The target was the stress-response A/B barrel domain-containing protein from Actinomycetota.

Target sequence: MRRPVPGRAGPGRTLAGHSNEGKTMFRHVVLFTWAQEATEEQKAKIAEELRRLPGVISEIRAYTVGADAGVNPGNHQFAVVADFDDVDDYLVYRDHPAHQAVIAEHIKPVLASRAAAQFEV

Starting nanobody, numbered sequentially along its chain: EVQLVESGGGLVQPGGSLTLSCAASGSTSGIDIMAWYRQAPGKKRELVAGITGKGPKNYMDSVKGRFTISRDNAKNSVYLQMNSLRAEDTAVYYCAAYEKRPKGWDEYWGQGTLVTVSS

Modelled complex:
Amino acid sequence: MRRPVPGRAGPGRTLAGHSNEGKTMFRHVVLFTWAQEATEEQKAKIAEELRRLPGVISEIRAYTVGADAGVNPGNHQFAVVADFDDVDDYLVYRDHPAHQAVIAEHIKPVLASRAAAQFEV
Amino acid sequence: EVQLVESGGGLVQPGGSLTLSCAASGSTSGIDIMAWYRQAPGKKRELVAGITGKGPKNYMDSVKGRFTISRDNAKNSVYLQMNSLRAEDTAVYYCAAYEKRPKGWDEYWGQGTLVTVSS
Repeated sequence: MRRPVPGRAGPGRTLAGHSNEGKTMFRHVVLFTWAQEATEEQKAKIAEELRRLPGVISEIRAYTVGADAGVNPGNHQFAVVADFDDVDDYLVYRDHPAHQAVIAEHIKPVLASRAAAQFEV
Repeated sequence: EVQLVESGGGLVQPGGSLTLSCAASGSTSGIDIMAWYRQAPGKKRELVAGITGKGPKNYMDSVKGRFTISRDNAKNSVYLQMNSLRAEDTAVYYCAAYEKRPKGWDEYWGQGTLVTVSS
């Protein structure tokens, strides 16, 4: 399957989203490193379950997860980037039962370390 | 198709207690998560508490320590024990259920039960 043409908008290009123009978003970034005993099946399951969350948590405006590309030593192994309209919408996500289930049932059993940052964009 | 029916709402004095119940019927074997939401007049609907079939629970900050969610998987029912009720807890309370699908979720909603906290 051929990759589509470069799908990234060029720098500075703003599509006219009538309600989104000039609006700041709240971005939540979390990085994980898995315990040595974590299997590839467990890691894949985590990614799968996280990707289901936008389908039930309407406050998520953008949601990207992925394994680290391995370019630099010392990187965490996995990233989640989630965008919300504001902090209150992030708190809905934080406390949402579906999100909490992924944490308790899939992430915590294999988590070695976590780092996070949140900022407006 | 899943149907949810809430019960247990009513009028109660500040400091009092109520237990809400929600029974699920229909094709319930795929229900993974059950939750309670509430909506006060002029406000948006907000999550109160959630519980998975395996047991993990979560609560909104303002109800922690006062409300307890529980689940009876054999009866396909979820409960909300509300203690130390305050006027700000006055709302229509809705039961929700979530069924995991291959690429997302189905969600189901009850009709709501009114809780009024007033002296």

All structures here were generated by a model, and every effect on binding was predicted from them rather than measured.

The first mutant changed K to D at position 54, in the binder's CDR2, where the lysine rested against the target's E105. The swap was disfavored by the calculation, and the starting design remained the parent. No reliable binding arrangement emerged, but an aspartate placed near a glutamate would plausibly be repelled.

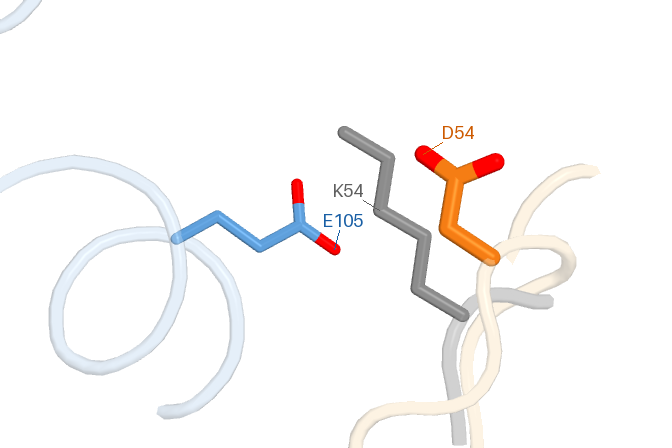
K to D at position 54 beside the target's E105, with the old side chain in gray, the new one in orange and target residues in blue. Here and below, any dashes link polar atoms that lie close in one sampled model; some don't hold up in repeat predictions, and the text doesn't count them.

In CDR3, the binder's K100 lay against the target's E49 and R52 and formed a salt bridge with E49. Swapping K to Q at position 100 gave a mutant that underperformed in silico. Its placement on the target was uncertain. Glutamine is long and polar but neutral, so losing the charge pair was the likely cost.

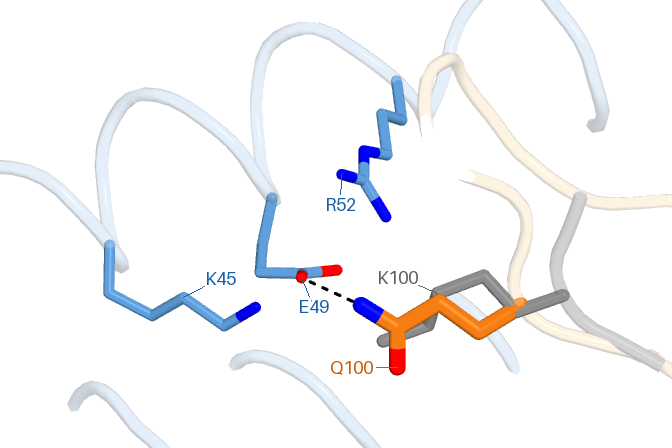
K to Q at position 100, with the target's K45, E49 and R52.

Next came N to L at position 58 in CDR2. The asparagine hydrogen-bonded to the backbone of the target's D95 and touched its Q100. The predicted effect was about neutral, and the parent was kept. Leucine still met Q100 but could not make the hydrogen bond, suggesting that the bond was worth little or that the added nonpolar surface compensated.

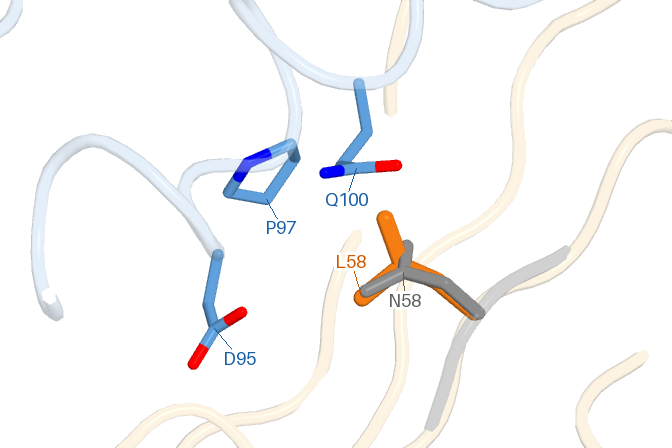
N to L at position 58 near the target's D95, P97 and Q100, with the old binder superimposed on the new pose.

The swap of R to Y at position 101 altered a CDR3 residue whose backbone hydrogen-bonded to the target's R52. The calculation disfavored it. The mutant could not be placed with confidence, and the old contact did not explain the result, since tyrosine offers the same backbone groups.

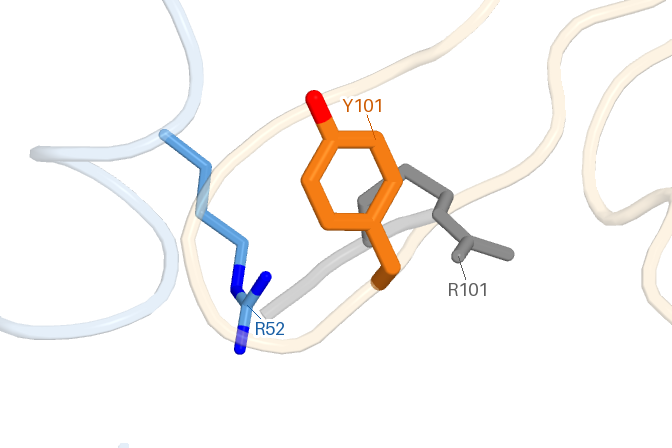
R to Y at position 101 beside the target's R52, with the mutant superimposed on the parent's pose.

Back in CDR2, P to T at position 56 replaced a proline that leaned on the target's A104. This mutant outperformed the parent in silico and took its place. The threonine hydrogen-bonded to the target's E105, while the binder's T52 lost contact with the target's A101. A hydroxyl can donate a hydrogen bond to a carboxylate, which proline cannot do, and that probably accounted for the gain.

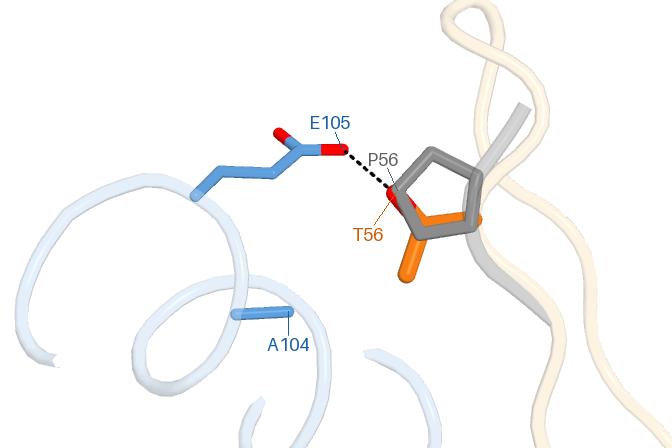
P to T at position 56 near the target's A104 and E105, with the old binder superimposed on the new pose.

In the parent now carrying T56, the binder's K54 only grazed the target's E105. For K to S at position 54, the predicted effect was strongly negative. No dependable pose was obtained, and so light a contact hardly explained the size of the loss. Both serine and aspartate removed a positive charge, however, so longer-range attraction to the glutamate may have mattered.

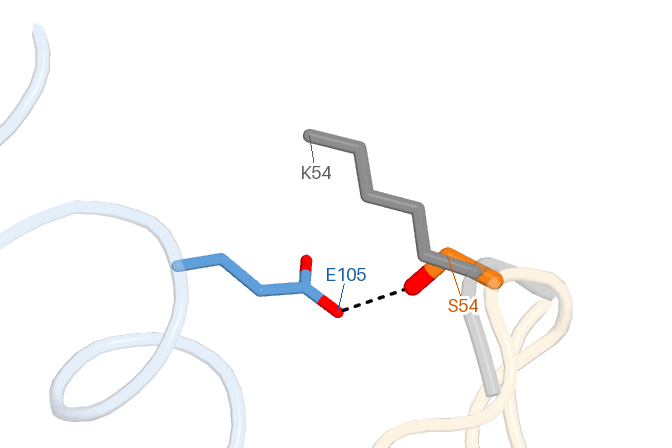
K to S at position 54, with the target's E105.

Another mutant changed Y to Q at position 98 in CDR3, where the ring sat against the target's V56 and H96. It underperformed by a wide margin in silico. The model gave no trustworthy view of its contacts, but a flexible, polar amide was probably a poor substitute for a broad aromatic face.

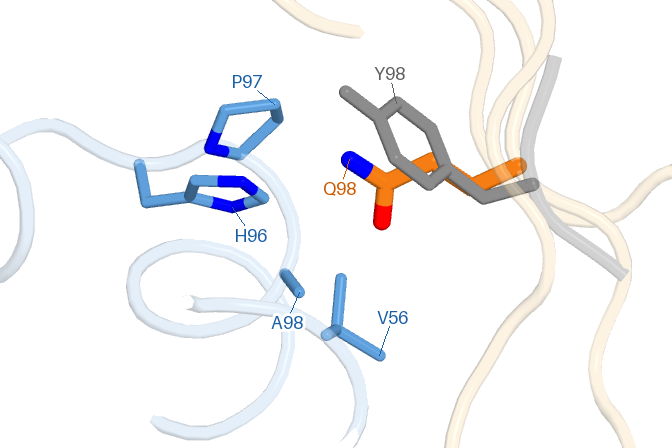
Y to Q at position 98, with the target's V56, H96, P97 and A98.

The binder's N58 touched the target's Q100 in this parent. A swap of N to D at position 58 was heavily disfavored by the calculation and left the binding geometry unresolved. Aspartate is nearly the same shape as asparagine, and neutral leucine had been tolerated earlier, so the likely problem was a negative charge close to the target's D95.

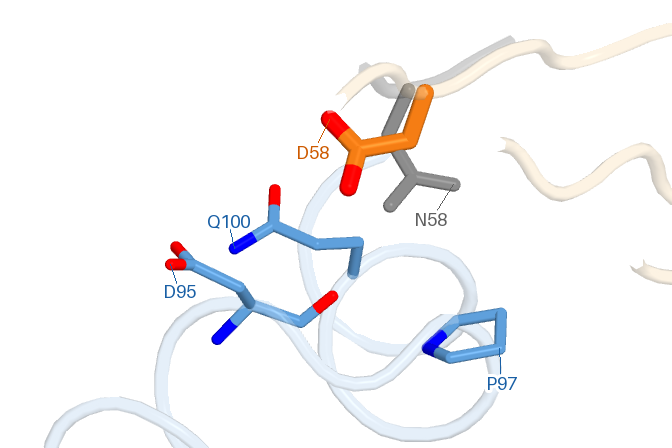
N to D at position 58, with the target's D95, P97 and Q100.

The swap of T to Q at position 52 lengthened a CDR2 side chain that both touched and hydrogen-bonded to the target's E105. Its predicted effect was sharply negative. No convincing complex emerged. Glutamine can also donate hydrogen bonds, which suggested that threonine's short reach or branched shape mattered beyond its polarity.

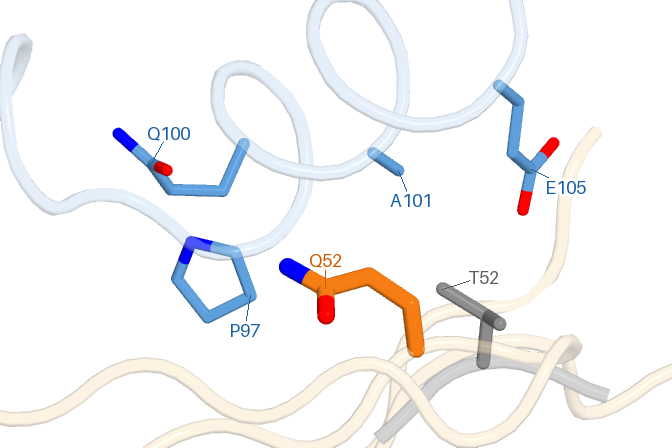
T to Q at position 52, with the target's P97, Q100, A101 and E105.

In CDR1, I to V at position 33 trimmed a residue nestled against the target's P97 and A98. The mutant greatly underperformed the parent in silico. Its pose was uncertain, but valine is one carbon smaller and may have been unable to fill the space against these small nonpolar residues.

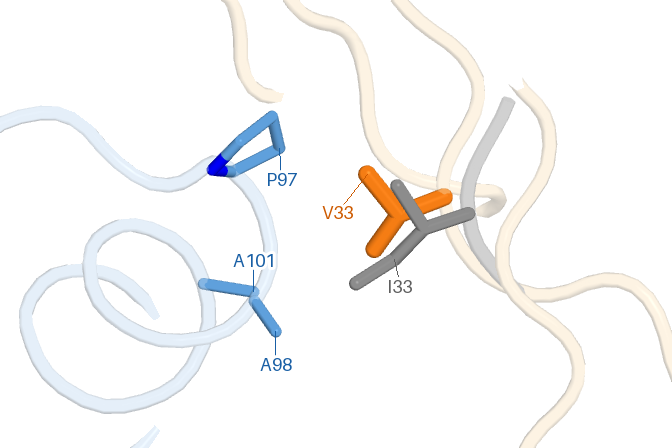
I to V at position 33, with the target's P97, A98 and A101.

With G to I at position 50, a side chain was added at a CDR2 site that had no consistent contact with the target. The calculation showed no real preference, so the parent stayed.

The isoleucine reached the target's P97 and Q100, and the binder shifted. Its Y37 hydrogen-bonded to the backbone of the target's D95, its L47 backbone also bonded to D95, and its K44 met the target's D88. In exchange, the binder's I33 and L47 left the target's A98 and P97, respectively, and T56 lost its hydrogen bond to the target's E105. The gains and losses apparently cancelled.

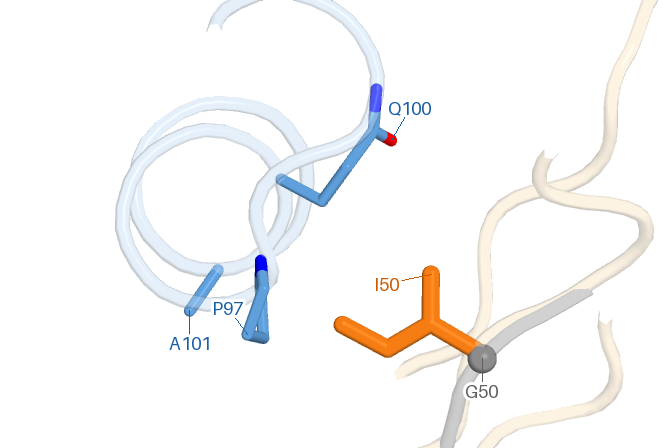
G to I at position 50 near the target's P97, Q100 and A101, with the old binder superimposed on the new pose.

The next swap, N to F at position 58, put an aromatic ring where asparagine had touched the target's Q100. It was strongly favored by the calculation, and the mutant, carrying both T56 and F58, became the parent.

The ring lay across the target's P97, Q100, A101 and A104, which line one face of a helix. As the pose adjusted, the binder's K54 formed a salt bridge with the target's E105, and its T56 and M60 reached the target's A104 and Q100, respectively. The binder's I33 lost the target's A98, and its Y98 lost the target's V56 and H96. Proline and alanines make a shallow nonpolar surface, and covering it with a flat ring probably drove the improvement.

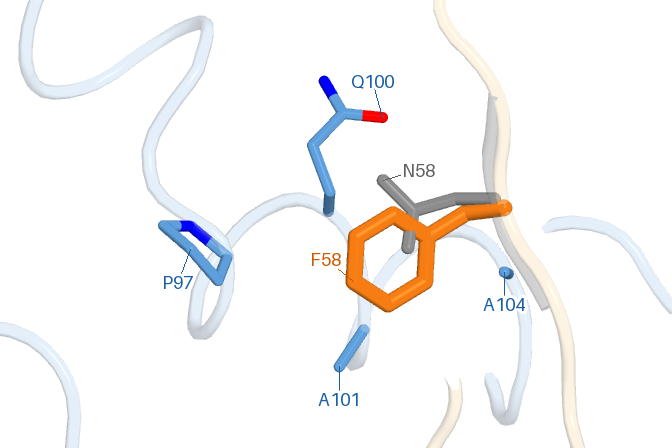
N to F at position 58 near the target's P97, Q100, A101 and A104, with the old binder superimposed on the new pose.

The binder's I33 now contacted the target's P97 and A101. Changing I to W at position 33 had a large negative predicted effect. The mutant had no well-defined pose, though the indole was plausibly too bulky for the space. Together with the valine result, this pointed to a narrow size preference.

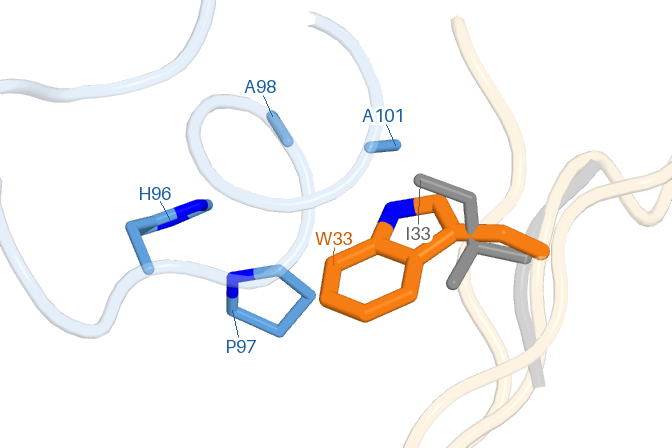
I to W at position 33 near the target's H96, P97, A98 and A101, with the mutant superimposed on the parent's pose.

A swap of T to Y at position 52 replaced the threonine that still hydrogen-bonded to the target's E105. The calculation strongly disfavored the mutant, and its contacts could not be assigned reliably. Tyrosine keeps a hydroxyl but holds it at the far end of a ring, where it probably overshot the glutamate while the ring crowded the helix.

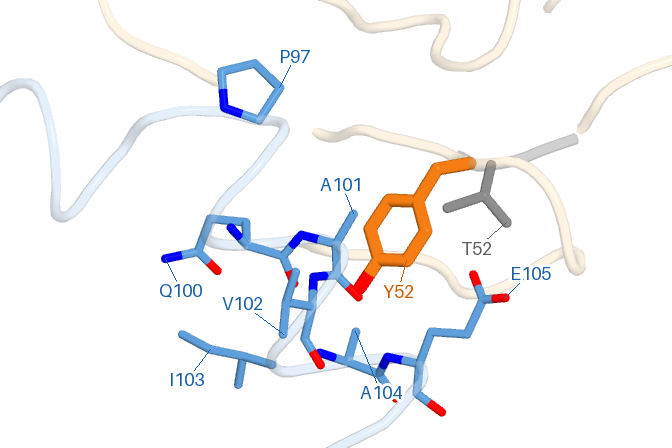
T to Y at position 52 beside the target helix bearing P97, A101 and E105, with the mutant superimposed on the parent's pose.

In CDR3, W to Y at position 105 exchanged one aromatic residue for another at a site touching the target's V56 and A98. The mutant far outperformed the parent in silico, and Y105 was carried forward with T56 and F58.

Tyrosine kept both contacts and added the target's R52. The binder's I33, A35 and T52 also gained contacts with the target's A98, P97 and A101, respectively. The salt bridge from the binder's K54 to the target's E105 was lost, but so was a potentially repulsive approach of the binder's K64 to the target's K108. The smaller ring may have let the binder settle more snugly against the helix.

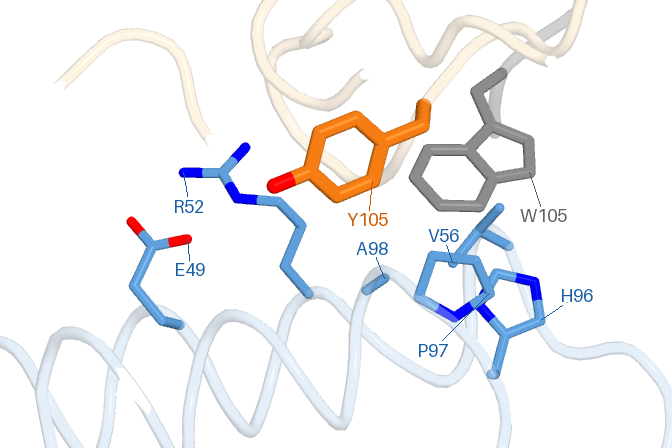
W to Y at position 105, with target residues including R52, V56 and A98.

In this new parent, the binder's T52 touched the target's A101 and E105 and hydrogen-bonded to the latter. For T to R at position 52, the predicted effect was strongly negative. Arginine kept contact with both residues and formed a salt bridge with E105. However, the binder's K54 lost its contact with that glutamate, T56 lost its hydrogen bond to it, and Y105 parted from the target's R52. The new charge pair apparently could not repay the disruption around it.

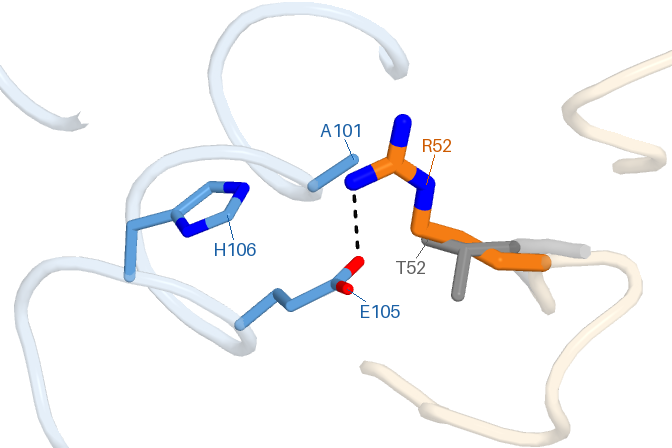
T to R at position 52, with the target's A101, E105 and H106.

The swap of F to H at position 58 changed the ring that spanned the target's P97, Q100, A101 and A104. This mutant underperformed in silico. Histidine retained only Q100, and the binder's T56 came away from the target's A104. A smaller, more polar ring seemed less able to cover this nonpolar patch.

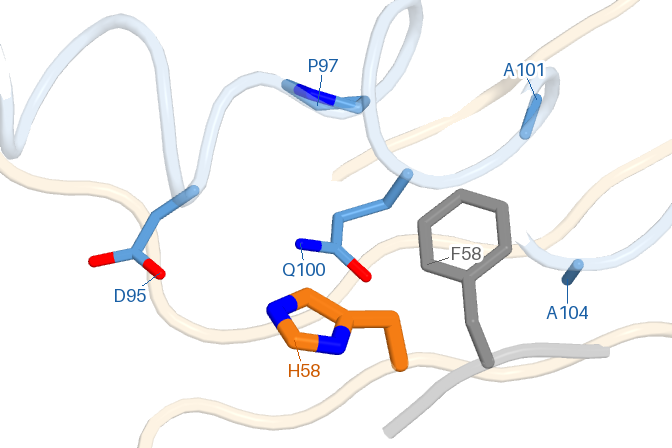
F to H at position 58, with the target's D95, P97, Q100, A101 and A104.

From the same parent, F to W at position 58 enlarged the ring lying on that stretch of target helix. The swap was heavily disfavored by the calculation. Tryptophan reached the target's P97, Q100 and A101 but missed A104, and the binder's T52 lost its contact with A101. These modest changes explained the large drop only in part, although the wider ring may have disturbed the seating of CDR2.

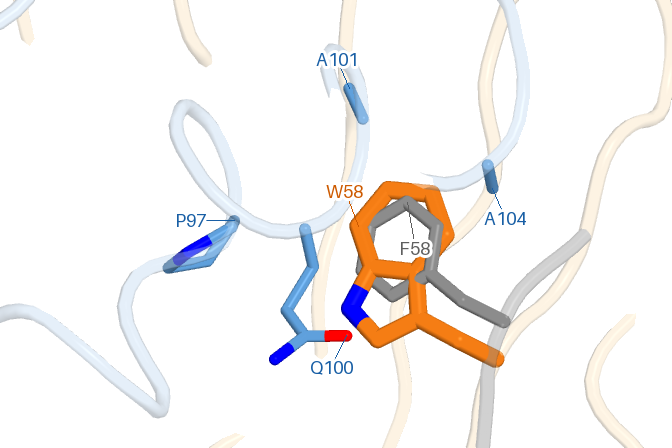
F to W at position 58, with the target's P97, Q100, A101 and A104.

With T to H at position 52, an imidazole replaced the threonine that touched the target's A101 and hydrogen-bonded to its E105. The mutant underperformed severely in silico. Histidine still touched E105, but both the hydrogen bond and the A101 contact were gone. Like glutamine, tyrosine and arginine, it was probably too large to reproduce threonine's fit.

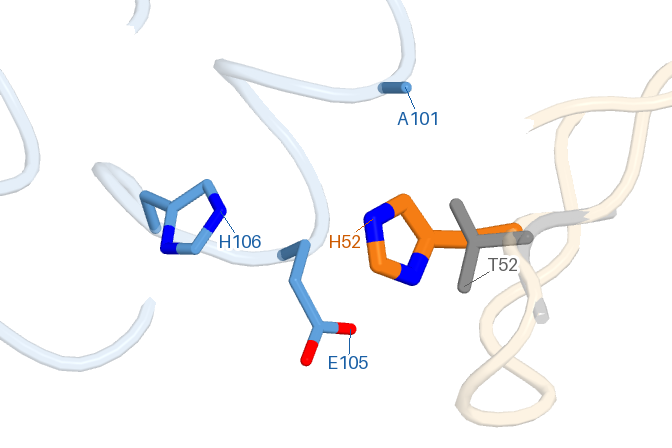
T to H at position 52, with the target's A101, E105 and H106.

The best design overall combined P to T at position 56, N to F at position 58 and W to Y at position 105. It far outperformed the starting nanobody in silico, and its interface was predicted with confidence.

Final sequence: EVQLVESGGGLVQPGGSLTLSCAASGSTSGIDIMAWYRQAPGKKRELVAGITGKGTKFYMDSVKGRFTISRDNAKNSVYLQMNSLRAEDTAVYYCAAYEKRPKGYDEYWGQGTLVTVSS

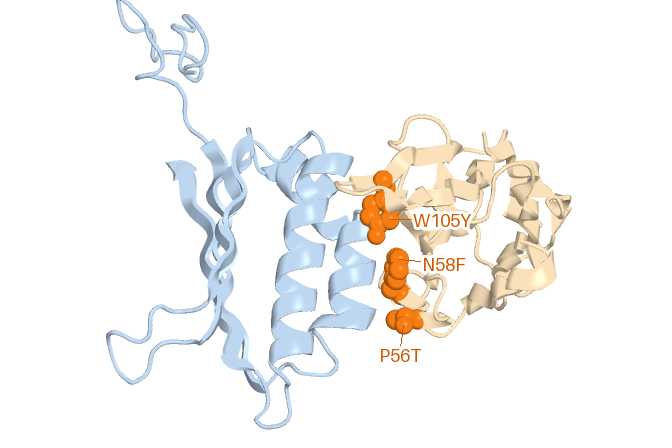
The whole final complex, with the target in pale blue, the binder in pale orange and the side chains that differ from the start as orange spheres.

Against this target, the predictions favored a binder that covered the helix face from P97 to A104 with closely sized nonpolar side chains: phenylalanine at binder position 58 and isoleucine at 33. Around the target's E105, they favored short hydrogen-bond donors, threonines at binder positions 52 and 56, with a lysine nearby at 54.

In CDR3, the preferred design used tyrosines at 98 and 105 to span the target's V56 and its H96 to A98 segment. It also kept a lysine at 100 to pair with the target's E49, along with R101 and P102, whose backbones hydrogen-bonded to the target's R52.

The calculations argued against acidic residues at binder positions 54 and 58, and against removing the positive side chains at 54, 100 or 101 or the ring at 98. They also disfavored larger residues at 52, valine at 33, histidine at 58, and tryptophan at 33, 58 or 105. Extra bulk or a new salt bridge was not enough in itself, and the side chains predicted to bind best were those that suited their patch of the target in both size and chemistry.